A tyrosine on a helix, close to a loop and neighboring strands, marks this site on A-type ATP synthase subunit F from the TACK group. The binder is an antibody Fv. Nothing here is measured; all structures and effects are a model's predictions.

Target: MLEVEELKIVAIGDEDAVAGFKLAGVSEGKVAKTPEEVEAALKEAARDEEVAVVIITEDVASKAPSLLQELYLRPRPAIVEVPSKSGAVEEREDPIRELLRRAIGVEVSVG

Starting binder: VH: EVQLQQSGPELVKPGASVKVSCKASGYTFTDHHMYWVKQNHGESLEWIAYIVVHVGLIFYNQKFQGKATVTLDKSSSTAFMHLNSLTSEDSAVYYCARLGEGLDFWGQGTLVTVSA VL: QAVVTQESALTTSPGETVTLTCRSSTGAIAERYYANWVQEKPDHLFSGLIGVTSNRVPGVPARFSGSLTGDKAVLTITGAQTEDEAIYFCALLGIQSLVFGGGTKLTVL

Computed backbone of the complex, before any changes:
């Protein structure tokens, strides 16, 4: 029997960032640009018990610093801050690439 | 009682590798993030790796990319850090630390000595 | 990259109030960081004192308190004890970020 840990990943950023993460395999994105939108997106993601990881771009993260600080201390969801440009994610964010690979369920274990 | 128990001291030659362990007890392992921290000869501290325990996601300080590799065994509540290609600059005390509201509990430290 | 600055050494006497400070080179601490205070006693014995800038770790004596004054984090020891002789590190904690100060060696004479 194959077992794959199901990881729900939410991406938060501007339209381009969300589109880029969806192309990389993230199933859910929240477009947010103003501080109010960013806080709302974060709170919605944090209330969702199925969400294991929130990926947020640095430019958008800067708009809700106090809430992010609080969420960072929680065991779940994991908060992952990435550069605002998608190219940097592809080149130097190996943990993010590994996380995305696991989220699409390609890893197979035989038990 | 929360406890982080680390493996014992290591004396190794340059170019060798070492694996340090940190076994957590007294709490639910996946309820807290963890850090690996290096204490340099001059007593300064640097973070090596940040561990999101519940998903097994490991972030490295850029300075330690390629030097350190962290793994977890959730079934034994143990974190591991593998240090490769050791030089005298890697001689230090290495700690694991739990993240509560702050770095509340620390392992006893693992002394790694790299001697020609 | 942030630089965290602490006094290198301080001397106090039993019963006195002593204040240790922690500054970030990048400005205000509260915006993106929690200040943490960690005590190192002889033989590399580390323990947390203060997290979330002002929250005492359970079991830490009430004489230890943390606060934020202007743009710096402050650890106050009210009524210092001889066993408080130690090195005190400030650590600024943010998302995927942990920066330690150089440590303050507190001598209690």
């Amino acid at each position: 029997m194959l077992e794959v840990e199901e990881l729900k990943i939410v991406a938060i950023g501007d339209e381009d960032a969300v589109a880029g993460f969806k192309l990389a395999g993230v199933s859910e994105g929240k477009v947010a640009k103003t501080p109010e939108e960013v806080e709302a997106a974060l709170k919605e993601a944090a209330r969702d018990e199925e969400v294991a990881v929130v990926i947020i771009t640095e430019d958008v993260a800067s708009k809700a610093p106090s809430l992010l600080q609080e969420l960072y201390l929680r065991p779940r969801p994991a908060i992952v801050e990435v550069p605002s440009k998608s190219g940097a994610v592809e080149e130097r964010e190996d943990p993010i690439r590994e996380l995305l690979r696991r989220a699409i369920g390609v890893e197979v274990s035989v038990g | 009682e929360v406890q982080l128990q680390q493996s014992g001291p290591e004396l190794v030659k340059p170019g060798a590798s070492v694996k340090v362990s940190c076994k957590a007890s007294g709490y639910t392992f996946t309820d807290h993030h963890m850090y690996w921290v290096k204490q340099n000869h001059g007593e300064s501290l640097e973070w090596i790796a940040y561990i999101v325990v519940h998903v097994g996601l490991i972030f490295y300080n850029q300075k330690f990319q390629g030097k350190a590799t962290v793994t977890l065994d959730k079934s034994s509540s143990t974190a591991f850090m593998h240090l490769n290609s050791l030089t005298s600059e890697d001689s230090a005390v290495y700690y694991c630390a739990r993240l509560g509201e702050g770095l509340d509990f620390w392992g006893q430290g693992t002394l790694v000595t790299v001697s020609a | 990259q942030a630089v965290v600055t602490q006094e290198s050494a301080l001397t106090t006497s039993p019963g006195e109030t002593v204040t240790l400070t922690c500054r970030s080179s990048t400005g205000a601490i509260a915006e993106r960081y929690y200040a943490n205070w960690v005590q190192e006693k002889p033989d590399h014995l580390f323990s947390g004192l203060i997290g979330v800038t002002s929250n005492r770790v359970p079991g830490v004596p009430a004489r230890f308190s943390g606060s934020l004054t202007g743009d710096k984090a402050v650890l106050t020891i009210t009524g210092a004890q001889t066993e408080d002789e130690a090195i005190y590190f400030c650590a600024l904690l943010g998302i995927q970020s942990l920066v330690f100060g150089g440590g303050t060696k507190l001598t209690v004479l």

HC and LC mark the binder's heavy and light chains, each numbered sequentially. Unmarked residues, like that tyrosine, Y72, belong to the target. Each mutant is made from the parent sequence, the best design so far.

## Mutant 1

Problem: Determine whether LC Q96S retains, exceeds, or falls short of the parent sequence's predicted binding.

Solution: It falls short. In CDR-L3, glutamine hydrogen-bonds to the backbone of strand residue E81. Serine only grazes Y72 and I79 and is probably too short to reach.

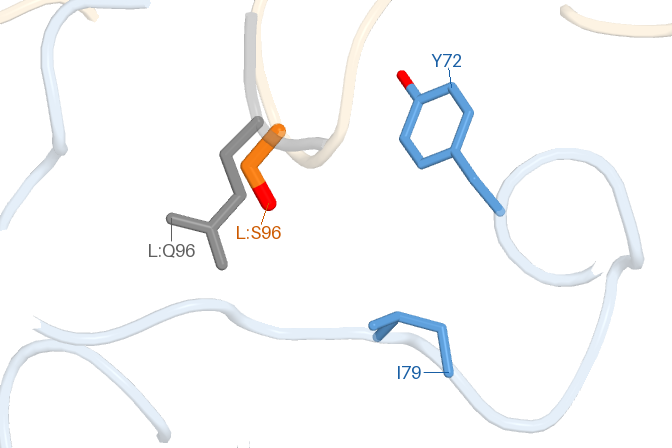
LC Q96S near Y72 and I79, with the old binder overlaid on the new pose (old side chain gray, new orange, target blue). These views use one predicted model apiece and draw its polar contacts as dashes; the description keeps to bonds found in a majority of the models.

## Mutant 2

Problem: Is HC H33I + LC Y34F predicted to bind less well than the parent sequence?

Solution: Yes, far less well, and the model cannot place it reliably. In the parent, HC H33 (CDR-H1) hydrogen-bonds to the Y72 and R74 backbone, while LC Y34 (CDR-L1) rests against Q69 and L73. Isoleucine's side chain cannot make such bonds, a plausible but untested cause.

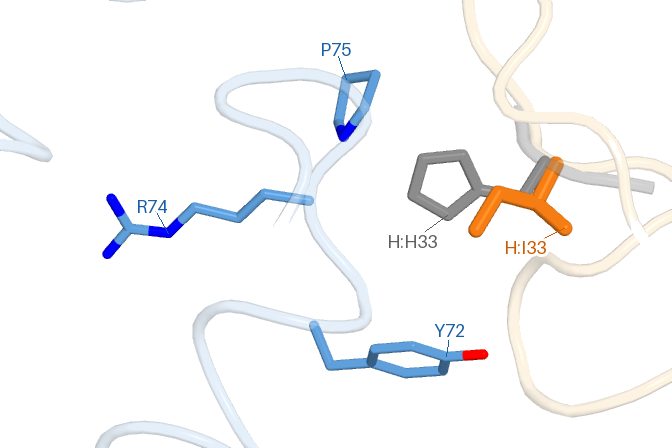
HC H33I near Y72, R74 and P75, overlaid on the parent's pose.

## Mutant 3

Problem: True or false: with HC V52R + LC V52L + LC I95V, predicted binding drops below the parent's.

Solution: True. The CDR-H2 arginine adds hydrogen bonds to the Y72, R74 and P77 backbone, the CDR-L2 leucine presses closer to L73, and the CDR-L3 valine gains E81. But the binder moves, breaking bonds from HC H54 to P75 and HC V55 to R102, which may outweigh the gains.

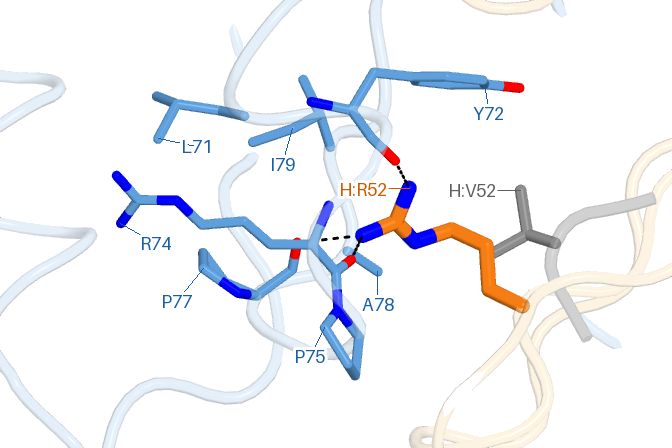
HC V52R beside target residues including Y72, R74 and P77.

## Mutant 4

Problem: Determine how HC H54Y + LC Y34F + LC I95V compares with the parent in predicted binding.

Solution: It exceeds the parent and replaces it. In CDR-H2, tyrosine trades histidine's bonds to the A52 and P75 backbone for one to R76. LC F34 keeps Q69 and L73, while LC V95 adds I79 and E81 to its L68 and Y72 contacts. No single mutation can take the credit.

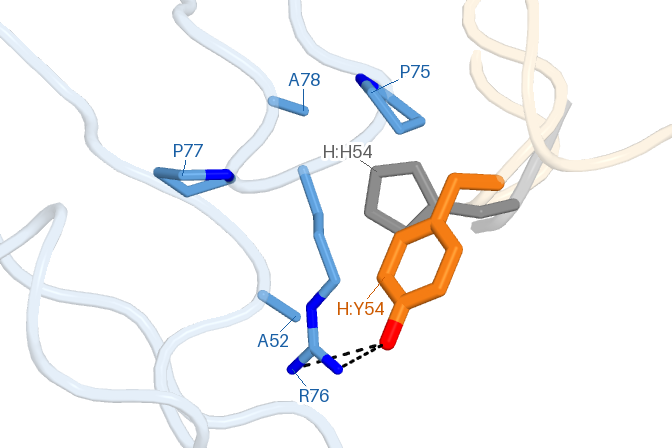
HC H54Y near A52, P75 and R76.

## Mutant 5

Problem: Does HC Y50F bind less well than the parent in the model?

Solution: No, about as well, and the parent stays. This CDR-H2 ring still lies against Y72 but loses its hydrogen bond to it, so the hydroxyl seems dispensable.

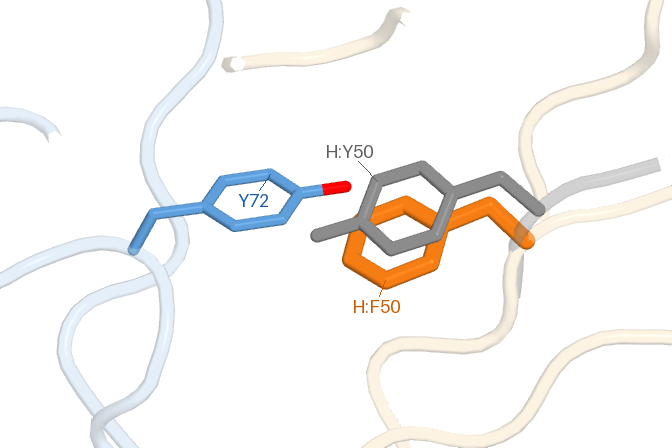
HC Y50F beside Y72.

## Mutant 6

Problem: True or false: with HC Y54F, the binder is no longer predicted to match the parent.

Solution: False; it binds about as well, and the parent stays. Phenylalanine gives up the hydrogen bond to R76 but still leans on it, suggesting that the ring contact suffices.

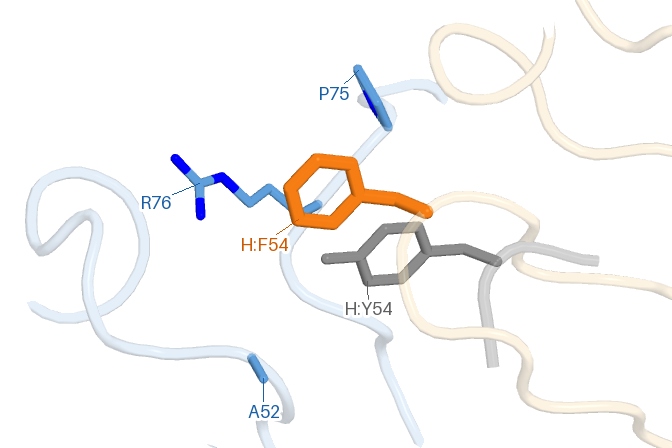
HC Y54F near A52, P75 and R76.

## Mutant 7

Problem: Determine whether HC Y50V retains, exceeds, or falls short of the parent's predicted binding.

Solution: It exceeds it and becomes the parent. Valine loses the hydrogen bond and hardly reaches Y72, but HC H33 now settles against that residue. Since phenylalanine made little difference, removing the ring probably helps by relieving crowding.

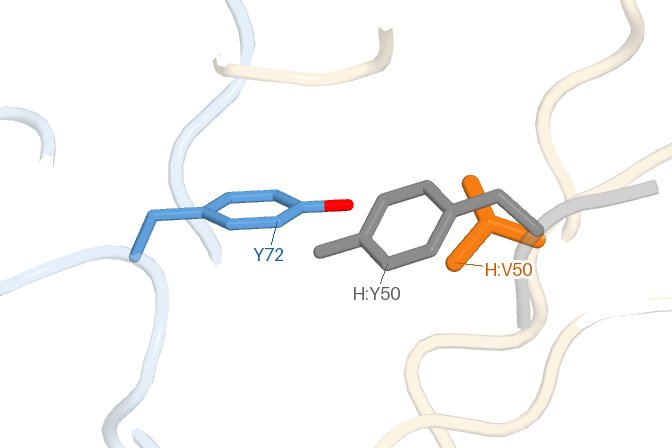
HC Y50V beside Y72.

## Mutant 8

Problem: Is HC H33P + HC V52R expected to bind less well than the parent?

Solution: No, about equally well, so the parent stays. Proline loses histidine's bond to the Y72 backbone and its packing against Y72 and P75. Arginine bonds to the Y72 and R74 backbone, perhaps compensating.

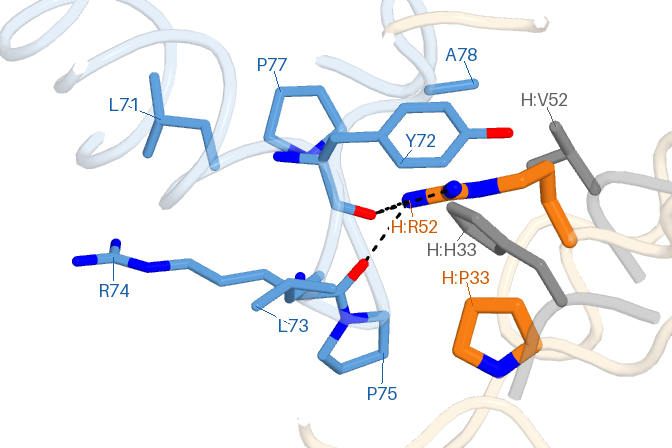
HC H33P + HC V52R around Y72, R74, P75 and A78.

## Mutant 9

Problem: True or false: LC V52L + LC G94I weakens predicted binding relative to the parent.

Solution: False; it binds better and becomes the parent. The longer leucine covers Q69 and L73, where valine only brushed L73. LC I94 (CDR-L3) merely skims E81. The binder resettles, with LC R32 gaining S62 and LC F34 exchanging L73 for P65. Fuller coverage of the helix may explain the gain, though either mutation could drive it.

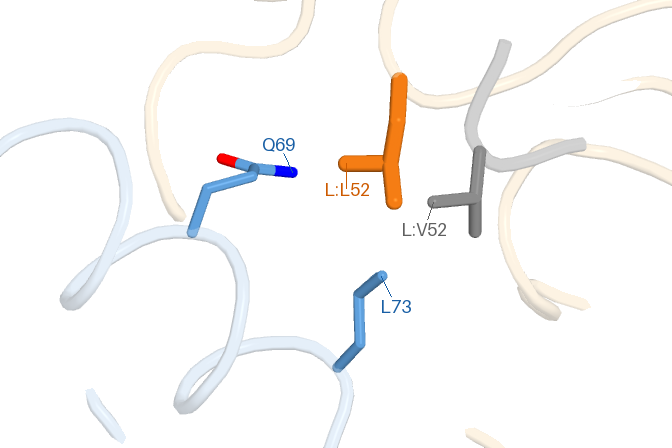
LC V52L beside Q69 and L73.

## Mutant 10

Problem: Determine how HC H33P + HC G56S compares with the parent in predicted binding.

Solution: It falls far short. Proline loses the Y72 and P75 contacts, now without an arginine at HC 52 to compensate, and the binder is displaced. Neither glycine nor serine at HC 56 holds the target, though serine might strain CDR-H2.

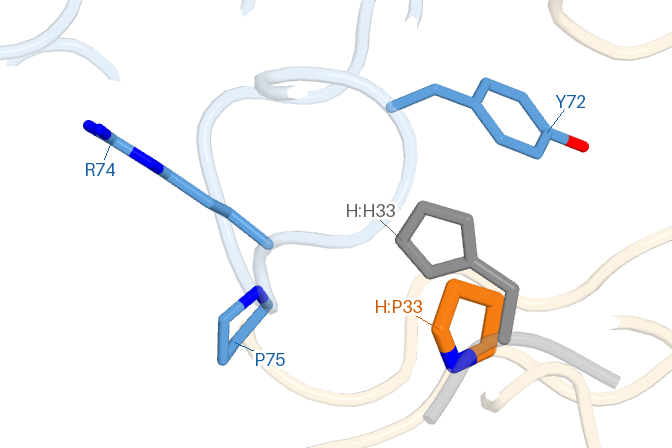
HC H33P near Y72, R74 and P75.

## Mutant 11

Problem: Does HC Y54F + HC G100N + LC R32S bind less well than the parent in the model?

Solution: Yes, much less well. In CDR-L1, serine forfeits arginine's salt bridge to E81 and its S62 contact. HC N100 (CDR-H3) loses glycine's faint touch on L73, and the binder moves. HC F54 keeps P75 and R76 and was tolerated earlier, so suspicion falls on the other two.

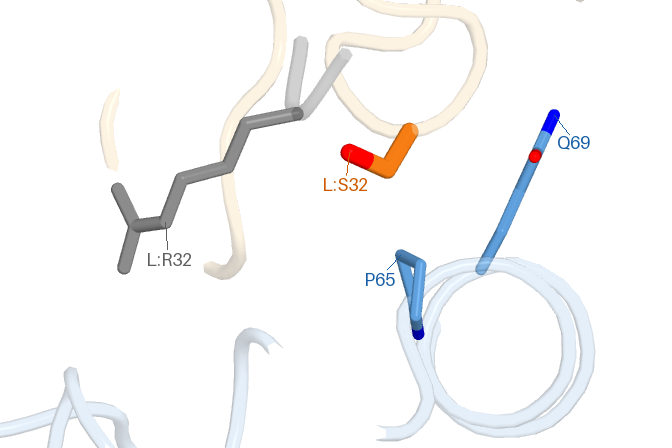
LC R32S near P65 and Q69, with the old binder overlaid on the new pose.

## Mutant 12

Problem: True or false: with LC L93F, predicted binding no longer matches the parent's.

Solution: False; it is about the same, and the parent stays. This CDR-L3 leucine lies against Q69 and Y72, whereas phenylalanine only brushes Q69. A new bond from the LC V95 backbone to Q69 may offset the loss.

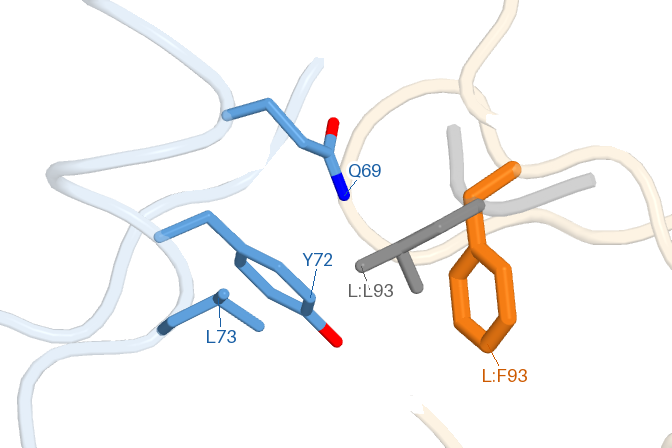
LC L93F near Q69, Y72 and L73.

## Mutant 13

Problem: Determine whether HC V52R + HC G56S + LC Y33N retains, exceeds, or falls short of the parent's predicted binding.

Solution: It falls short. Arginine bonds to the R74 and P77 backbone, but as the binder shifts, LC R32 leaves S62 and LC V95 leaves I79. The other mutated positions make no lasting target contact before or after, so their role is unclear.

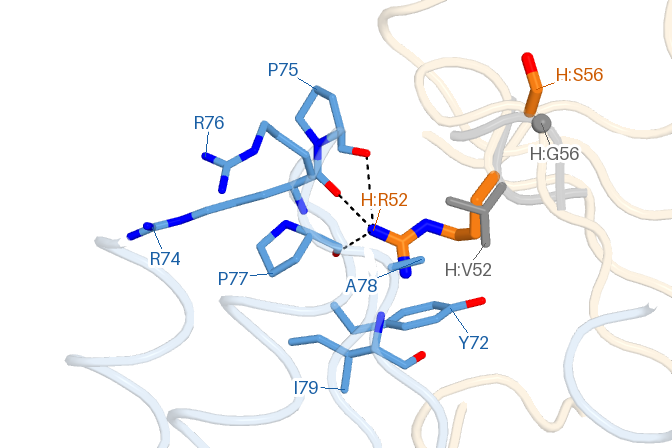
HC V52R + HC G56S near Y72, R74, P77 and A78.

## Mutant 14

Problem: Is HC Y35I + HC V50A + LC Q96K predicted to bind less well than the parent?

Solution: Yes, far less well, with no dependable placement. Isoleucine cannot supply the hydrogen bond from HC Y35 (CDR-H1) to Y72, and lysine replaces the glutamine bonded to E81's backbone. Either may matter; HC V50 had little contact to lose.

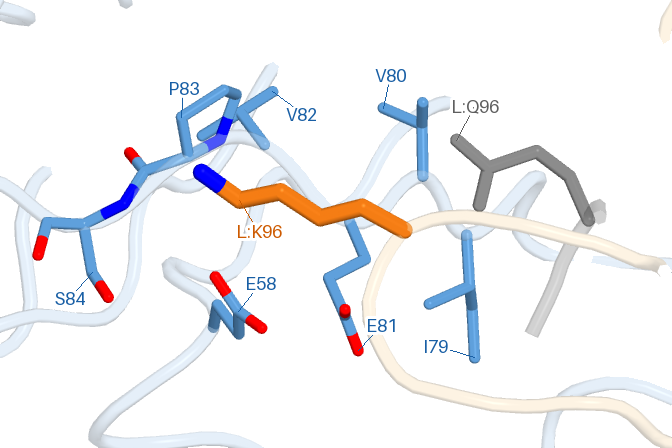
LC Q96K near I79, V80 and E81, overlaid on the parent's pose.

## Mutant 15

Problem: True or false: HC H33R + HC L99F + LC L52Y lowers predicted binding relative to the parent.

Solution: True, by a wide margin. Arginine bonds to the backbone of I79 instead of Y72, HC F99 (CDR-H3) loses Y72 and L73, and LC Y52 keeps only Q69. The binder moves, and HC Y35 loses Y72. Together, the larger side chains probably overcrowd this surface.

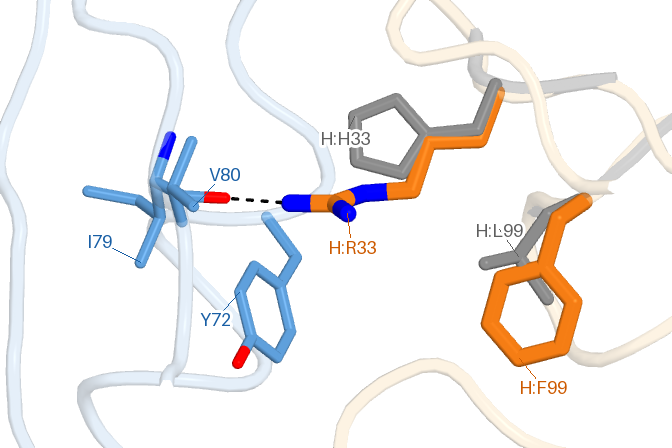
HC H33R + HC L99F near Y72, I79 and V80, with the old binder overlaid on the new pose.

## What the target wants

The best design is mutant 9, carrying HC Y50V + HC H54Y + LC Y34F + LC V52L + LC G94I + LC I95V. It is predicted to bind far better than the starting binder, with a confidently modelled interface.

Final binder: VH: EVQLQQSGPELVKPGASVKVSCKASGYTFTDHHMYWVKQNHGESLEWIAVIVVYVGLIFYNQKFQGKATVTLDKSSSTAFMHLNSLTSEDSAVYYCARLGEGLDFWGQGTLVTVSA VL: QAVVTQESALTTSPGETVTLTCRSSTGAIAERYFANWVQEKPDHLFSGLIGLTSNRVPGVPARFSGSLTGDKAVLTITGAQTEDEAIYFCALLIVQSLVFGGGTKLTVL

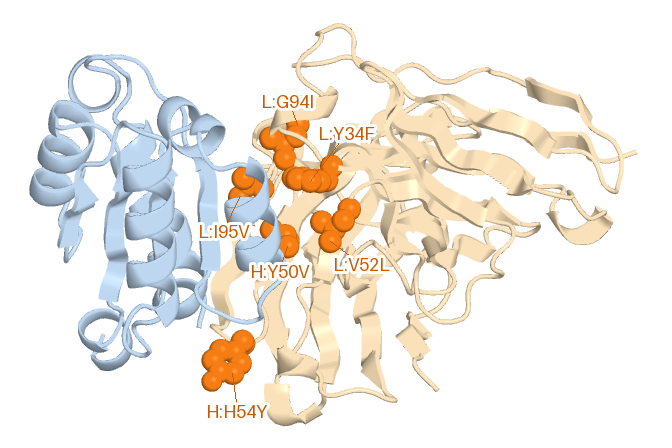
The final complex, target pale blue and binder pale orange, with changed side chains as orange spheres.

The predictions favor surrounding Y72 with hydrogen-bonding partners, HC H33 for its backbone and HC Y35, plus aliphatic side chains at HC 99 and LC 95. They favor valine over a ring at HC 50. Leucine at LC 52 suits Q69 and L73, and an aromatic at HC 54 suits R76, with or without a hydroxyl. E81 is served by the LC R32 salt bridge and the backbone bond from LC Q96.

They argue against shortening LC Q96 and, less certainly because mutations came in groups, against removing the other polar anchors without compensation or adding bulk around Y72 and L73. Extra hydrogen bonds alone are not enough: no mutant with HC V52R is predicted to beat its parent.